# Nanobody variants against a lysozyme inhibitor

The target is a lysozyme inhibitor from Rhodobacterales.

Target sequence: MRVLLMSLLALPLPLPALASDYSCNFSKECYEDEACAASDFTVEVRSGEDKMVTDFGTFPILAKRDEPDVLTVFVHSEGAVYLLSAGPRAARFTAHVTQGPQSITYLGLCEKVG

Starting nanobody, numbered sequentially rather than by an antibody scheme: QVQLVESGGGLVQAGGSLRLSCAASGSTFNFPLMGWYRQAPGKQRELVAAISIKGKTNYADSVKGRFTISRGNAKNTVYLQMNSLSVEDTAVYYCAAGFTPSSSYPGRERLYAYWGQGTQVTVSS

Co-folded model of the target and the binder:
Amino acid sequence: MRVLLMSLLALPLPLPALASDYSCNFSKECYEDEACAASDFTVEVRSGEDKMVTDFGTFPILAKRDEPDVLTVFVHSEGAVYLLSAGPRAARFTAHVTQGPQSITYLGLCEKVG
Amino acid sequence: QVQLVESGGGLVQAGGSLRLSCAASGSTFNFPLMGWYRQAPGKQRELVAAISIKGKTNYADSVKGRFTISRGNAKNTVYLQMNSLSVEDTAVYYCAAGFTPSSSYPGRERLYAYWGQGTQVTVSS
Repeated sequence: MRVLLMSLLALPLPLPALASDYSCNFSKECYEDEACAASDFTVEVRSGEDKMVTDFGTFPILAKRDEPDVLTVFVHSEGAVYLLSAGPRAARFTAHVTQGPQSITYLGLCEKVG
Repeated sequence: QVQLVESGGGLVQAGGSLRLSCAASGSTFNFPLMGWYRQAPGKQRELVAAISIKGKTNYADSVKGRFTISRGNAKNTVYLQMNSLSVEDTAVYYCAAGFTPSSSYPGRERLYAYWGQGTQVTVSS
């Protein structure tokens, strides 16, 4: 009696991934070492589509780090790199502008949606 | 490559009006920040007006009530309507664009990564 040895060497099956979307609002912006000012900057993260959606464009997510309580995503434009971290009690968005260089950090909250 | 092209400059009599236009090309994304700067002979370049992608505007005090910045339907197009012009408005006007999604810091020239070649505005008395 020979057991059929069909090789499972072809592919590891991907684990089902829970695609989490986030809606983020950043109420403060902090330029360099200056006092923070009011902001009304919003971002949507479509994790399952690997997109970050803003009013000025939809960015393919170039890298992400999915930790138990925090999702971090990385995108870029022609002159800036954008980093967003979404946690349960706080969110951070940083624009790292290659001209200068210089940075601006946004403080806010994300809500898990969908 | 990103290019900004201004148009609409020229000679105008005091009290007159001009409309400047700027179109950006070669960008994959819209610029969150666009603005107009000007430089008169012997002076430092100064902010005139800035506009965010959401349409939030900021003006230099010297132009408030006379100048209006707006974005076109194509979000990488910006306009400057200049009314009630005086001799002190004579300058080269530059379109500028930046990648920082902020309207709280519009006067920071270093936020603007791309600049046009400039268009001359001359106001005669």

None of these binders has been made or tested; all structures and outcomes are predictions.

1. Binder R108, in CDR3, lies against target Y31 and forms a salt bridge with E34. Is R108->P an improvement or a regression over its parent, the starting design? A predicted regression. Proline touches both target residues but loses the salt bridge, and its rigid backbone may also strain the loop.

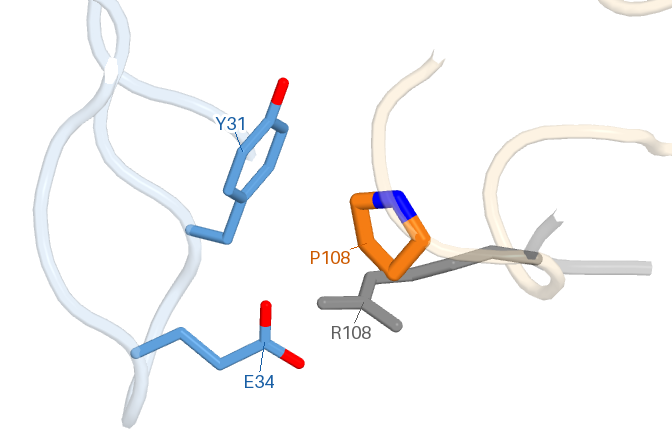
R108->P beside target Y31 and E34, with the old side chain gray, the new one orange and the target blue. In every panel, a dashed line is a polar contact in that particular model; some don't hold up in repeat predictions, and the text doesn't count them.

2. In CDR3, T100 touches target I104, while R108 meets target Y31 and E34. What does T100->F + R108->L do to the interaction? Nothing notable is predicted, so the parent stays. Phenylalanine adds target Y31, V97, Q102 and S103, while leucine gives up the salt bridge. A gain may be cancelling a loss.

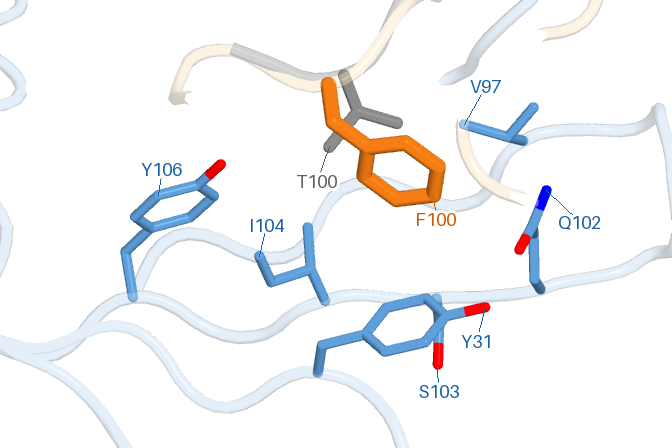
T100->F among target Y31, V97, Q102, S103, I104 and Y106.

3. Binder G26, in CDR1, only grazes target E78. Is G26->N worth synthesizing for tighter binding? Probably not; predicted binding is unchanged. Asparagine finds no lasting partner. Binder T28 loses its hydrogen bonds to target E78, perhaps offset by new ones from CDR3 to target E29 and Y106.

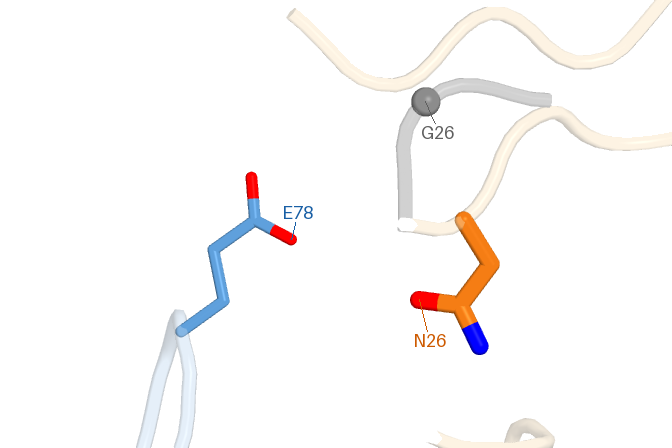
G26->N near target E78, with the old binder overlaid on the new pose.

4. In CDR3, P101 nestles against target F41, F56 and Y106. Does P101->F make the binder less effective? Yes, it is predicted to bind less well. Phenylalanine keeps the backbone hydrogen bond to target Y106 but packs only against F56. This aromatic cluster seems to suit the compact proline ring better.

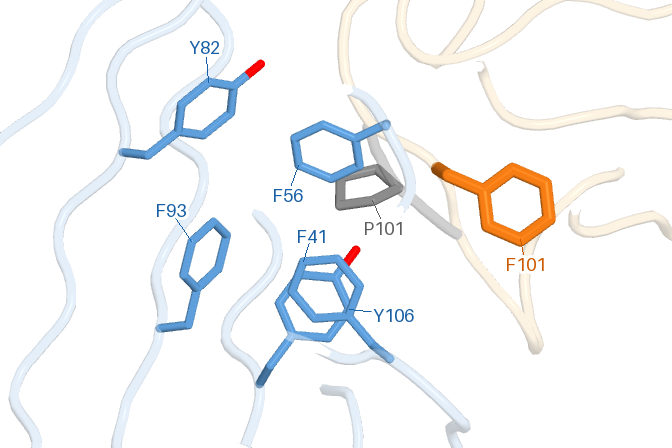
P101->F among target F41, F56, Y82, F93 and Y106.

5. Binder I53, in CDR2, rests on target D55 and F56. Should I53->S bind worse than the parent? No, it is expected to bind better, and it becomes the parent. Serine still touches F56 and now hydrogen-bonds to D55. A small hydroxyl group probably suits that acidic neighbor better than a branched hydrocarbon does.

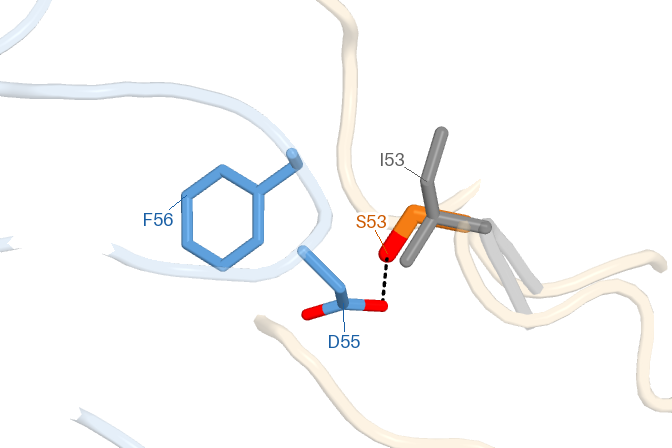
I53->S beside target D55 and F56.

6. In CDR3, S104 hydrogen-bonds to the backbone of target A38. Is S104->R an improvement or a regression? Neither; predicted binding is on par, and the parent stays. Arginine trades that bond for packing against target E29 and A38. No salt bridge forms with E29, which may be why the added charge brings no benefit.

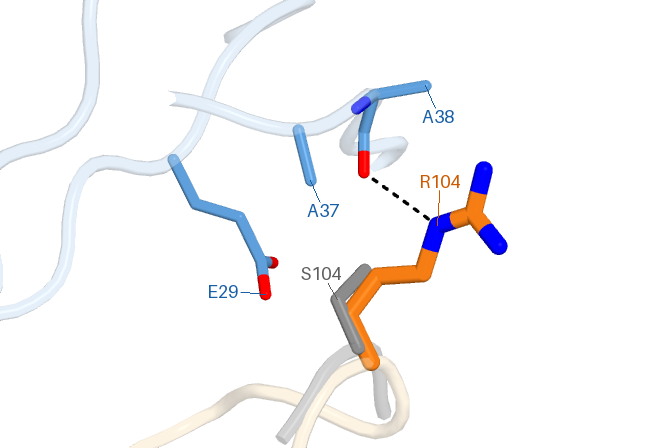
S104->R near target E29, A37 and A38.

7. Binder S53 hydrogen-bonds to target D55 and touches F56, while L111 in CDR3 leans on target Y31. What does S53->V + L111->V do to the interaction? It is predicted to loosen it greatly. Both valines keep the same neighbors, but the hydrogen bonds to D55 from binder position 53 and the K54 backbone disappear. That loss probably contributes, though the shorter side chain at 111 may matter too.

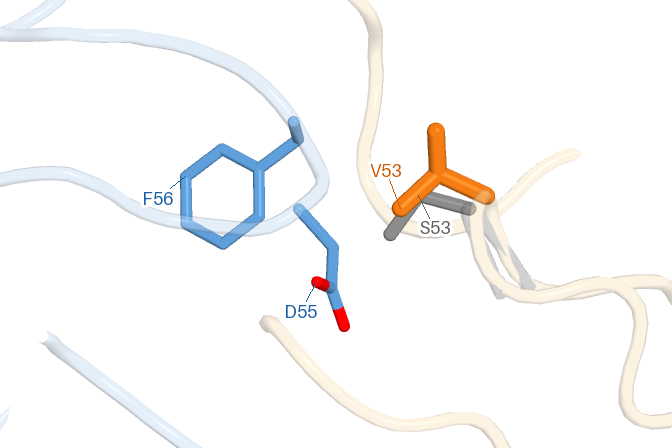
S53->V beside target D55 and F56.

8. In CDR1, F29 contacts target F59 and S77; in CDR3, T100 contacts target I104. Is F29->L + T100->R worth synthesizing? No, it is expected to bind far worse. Leucine touches target F59 and E78, while arginine touches Y31 and I104 and forms a salt bridge with E29. Losing the aromatic ring or crowding a charge against nonpolar residues could outweigh that bridge, but the two effects cannot be separated.

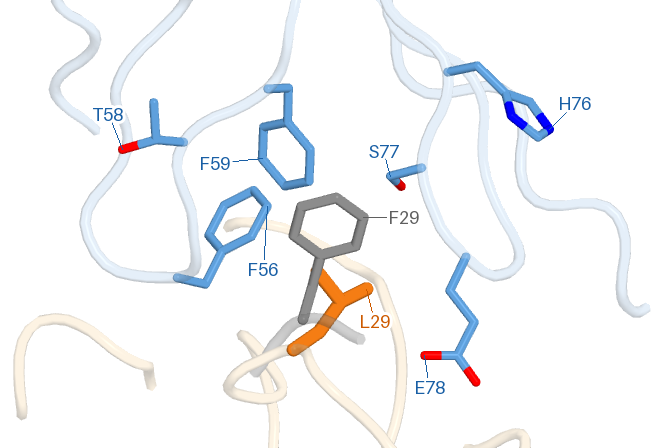
F29->L among target F56, T58, F59, H76, S77 and E78.

9. The parent's S53 offers a hydrogen bond to target D55 while touching F56. Does S53->N make the binder less effective? Yes, modelled binding weakens. Asparagine contacts both residues, but its hydrogen bond goes to the D55 backbone. Polarity alone seems insufficient here; size and bonding geometry probably count as well.

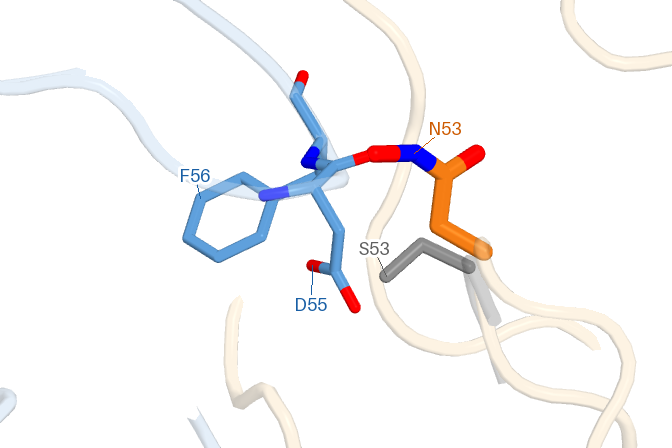
S53->N beside target D55 and F56.

10. Binder S52 and K56, both in CDR2, make no consistent contact with the target. Should S52->N + K56->S bind worse than the parent? No, it is predicted to bind better, and both changes carry forward. Neither new residue engages the target steadily in this model. Binder K54 shifts from target D55 toward D40, and binder S27 and S103 gain hydrogen bonds to target E78 and E29, respectively. The benefit may be indirect, and neither change can be credited alone.

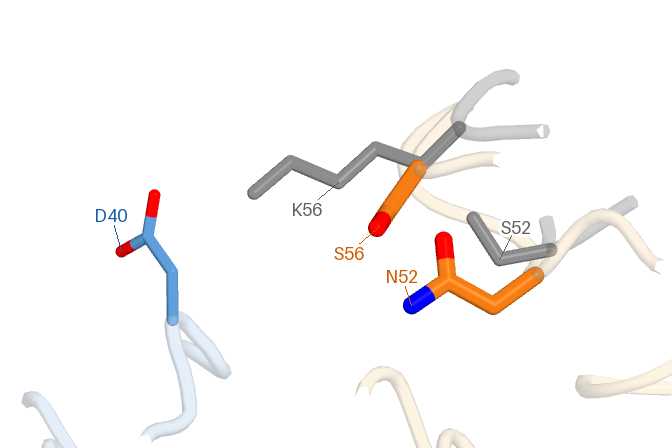
S52->N + K56->S near target D40.

11. In CDR3, F99 covers target E78, G79, A80 and V97, with a backbone hydrogen bond to Y82. Binder T100 touches target A95 and I104. Is F99->M + T100->W an improvement or a regression? A large predicted regression. Tryptophan reaches widely, including to target F41, F56, Y82 and Y106, but methionine keeps only E78 and G79, and CDR1 loses hydrogen bonds to E78. The bulky ring may disturb the surrounding fit, or the loss of F99 may be to blame.

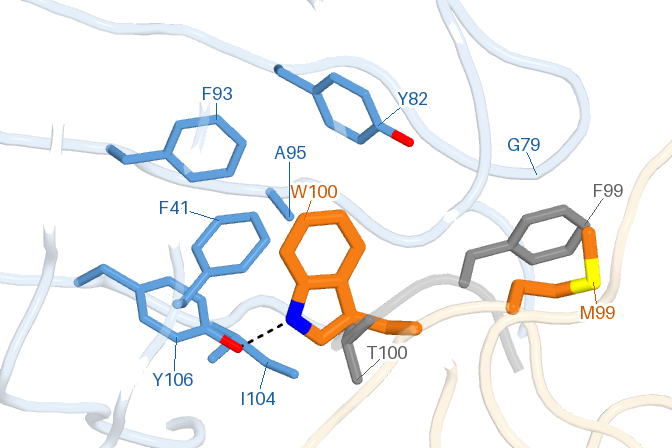
F99->M + T100->W among target F41, G79, Y82, F93, A95, I104 and Y106.

12. Binder S53 now lies against target D55 and F56, hydrogen-bonding to the former. What does S53->V alone do to the interaction? It loosens it, by prediction. Valine keeps the packing, but its side chain cannot hydrogen-bond. Although binder K54 gains a salt bridge to D55, the result supports a preference for a small hydroxyl at 53.

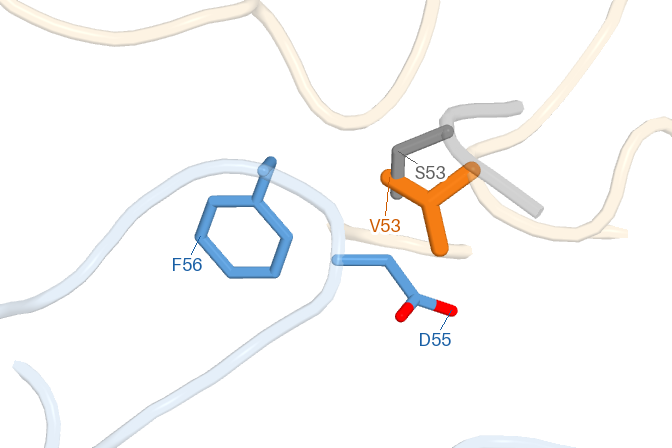
S53->V beside target D55 and F56.

13. In CDR3, S102 hydrogen-bonds to target E29 and, through its backbone, to target Y106. Is S102->T worth synthesizing? Likely yes; it is predicted to bind more tightly and becomes the parent. Threonine keeps both bonds, and binder K54 gains one to target T42. The local contacts do not explain the gain, though a branched side chain may steady the loop.

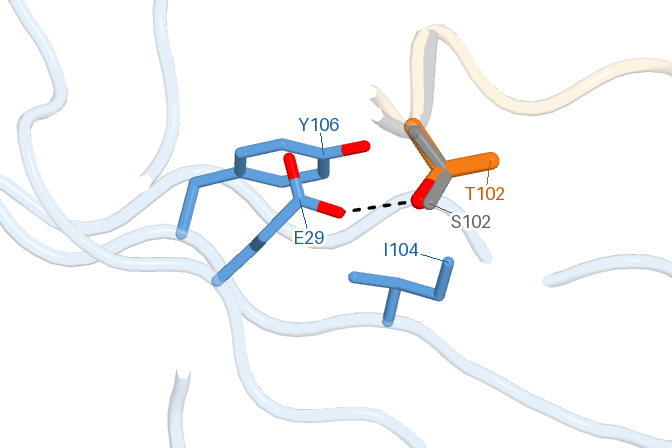
S102->T near target E29, I104 and Y106.

14. In CDR1, F29 rests on target F59, while N30 touches target F56 and pairs with it backbone to backbone. Does F29->R + N30->I make the binder less effective? No, it is modelled as about equally effective, and the parent stays. Arginine only brushes the target, and isoleucine touches F56 without the backbone bond. Why these losses cost so little is unclear, though binder Y114 gains contact with target E78.

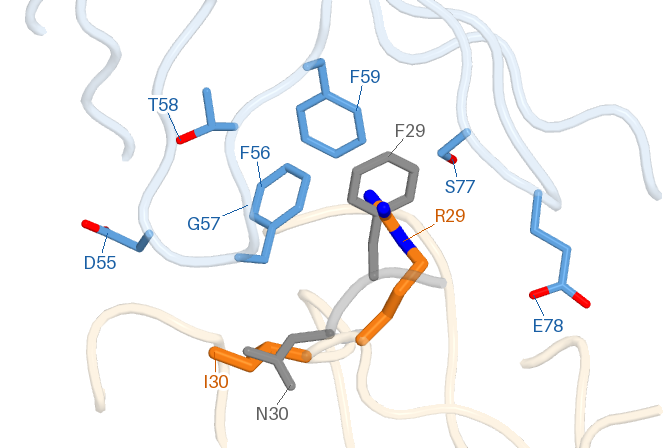
F29->R + N30->I near target D55 through F59, S77 and E78.

15. Binder S56, in CDR2, scarcely reaches target D40. Should S56->H bind worse than the parent? No, it is expected to bind about the same, and serine stays. Histidine has no stable partner. Binder N52 and K54 lose hydrogen bonds to target D40 and T42, respectively, perhaps balanced by a new salt bridge from K54 to D40.

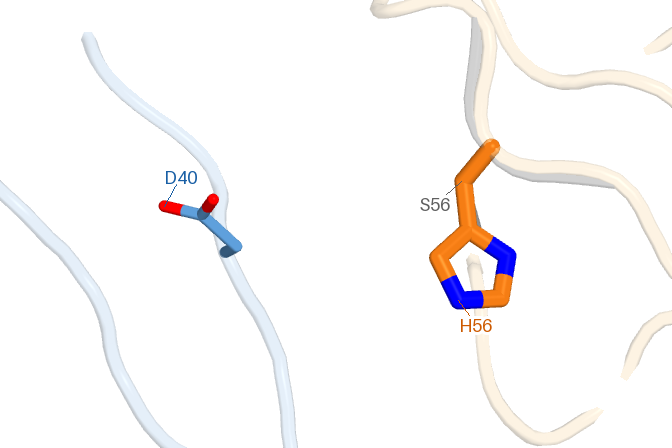
S56->H near target D40.

16. Binder P32, in CDR1, sits against target F56. Is P32->L an improvement or a regression? A large predicted regression. Leucine still touches F56, but binder N30 loses both its packing and its backbone bond there, and binder N52 loses its bond to target D40. Proline probably maintains a loop shape that positions these neighbors.

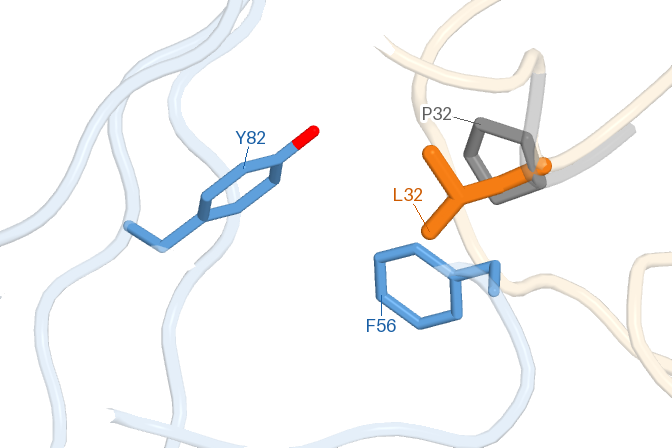
P32->L beside target F56 and Y82.

The best design comes from trial 13 and carries S52->N + I53->S + K56->S + S102->T. It has a confidently modelled interface and is predicted to bind far better than the start.

Final sequence: QVQLVESGGGLVQAGGSLRLSCAASGSTFNFPLMGWYRQAPGKQRELVAAINSKGSTNYADSVKGRFTISRGNAKNTVYLQMNSLSVEDTAVYYCAAGFTPTSSYPGRERLYAYWGQGTQVTVSS

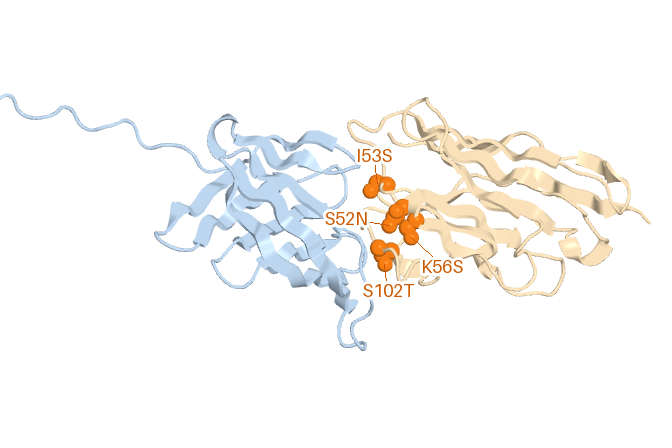
The final complex, with the target pale blue, the binder pale orange and side chains that differ from the start as orange spheres.

For this target, the predictions favor an interface carried mainly by CDR3. Aromatic F99 covers target E78 through A80, and compact P101 fits against target F41, F56 and Y106. Binder residues 102 through 105 hydrogen-bond around target E29, with threonine preferred over serine at 102. Binder Y105, R108 and L111 gather around target Y31, and R108 supplies a positive charge for target E34.

In the other loops, the models favor proline at 32 against target F56 and a small, polar serine at 53 beside target D55, although that serine's hydrogen bond is absent from the final model. Binder N52 and S56 are favored as a pair, with N52 reaching target D40 in the final complex. Binder positions 26, 56 and 104 tolerate the single changes tried.

The predictions argue against isoleucine, valine or asparagine at 53, larger replacements for P32 or P101, and proline at 108. They also disfavor the combinations F29->L + T100->R, F99->M + T100->W and S53->V + L111->V. Extra contacts or an extra salt bridge do not by themselves mean tighter predicted binding.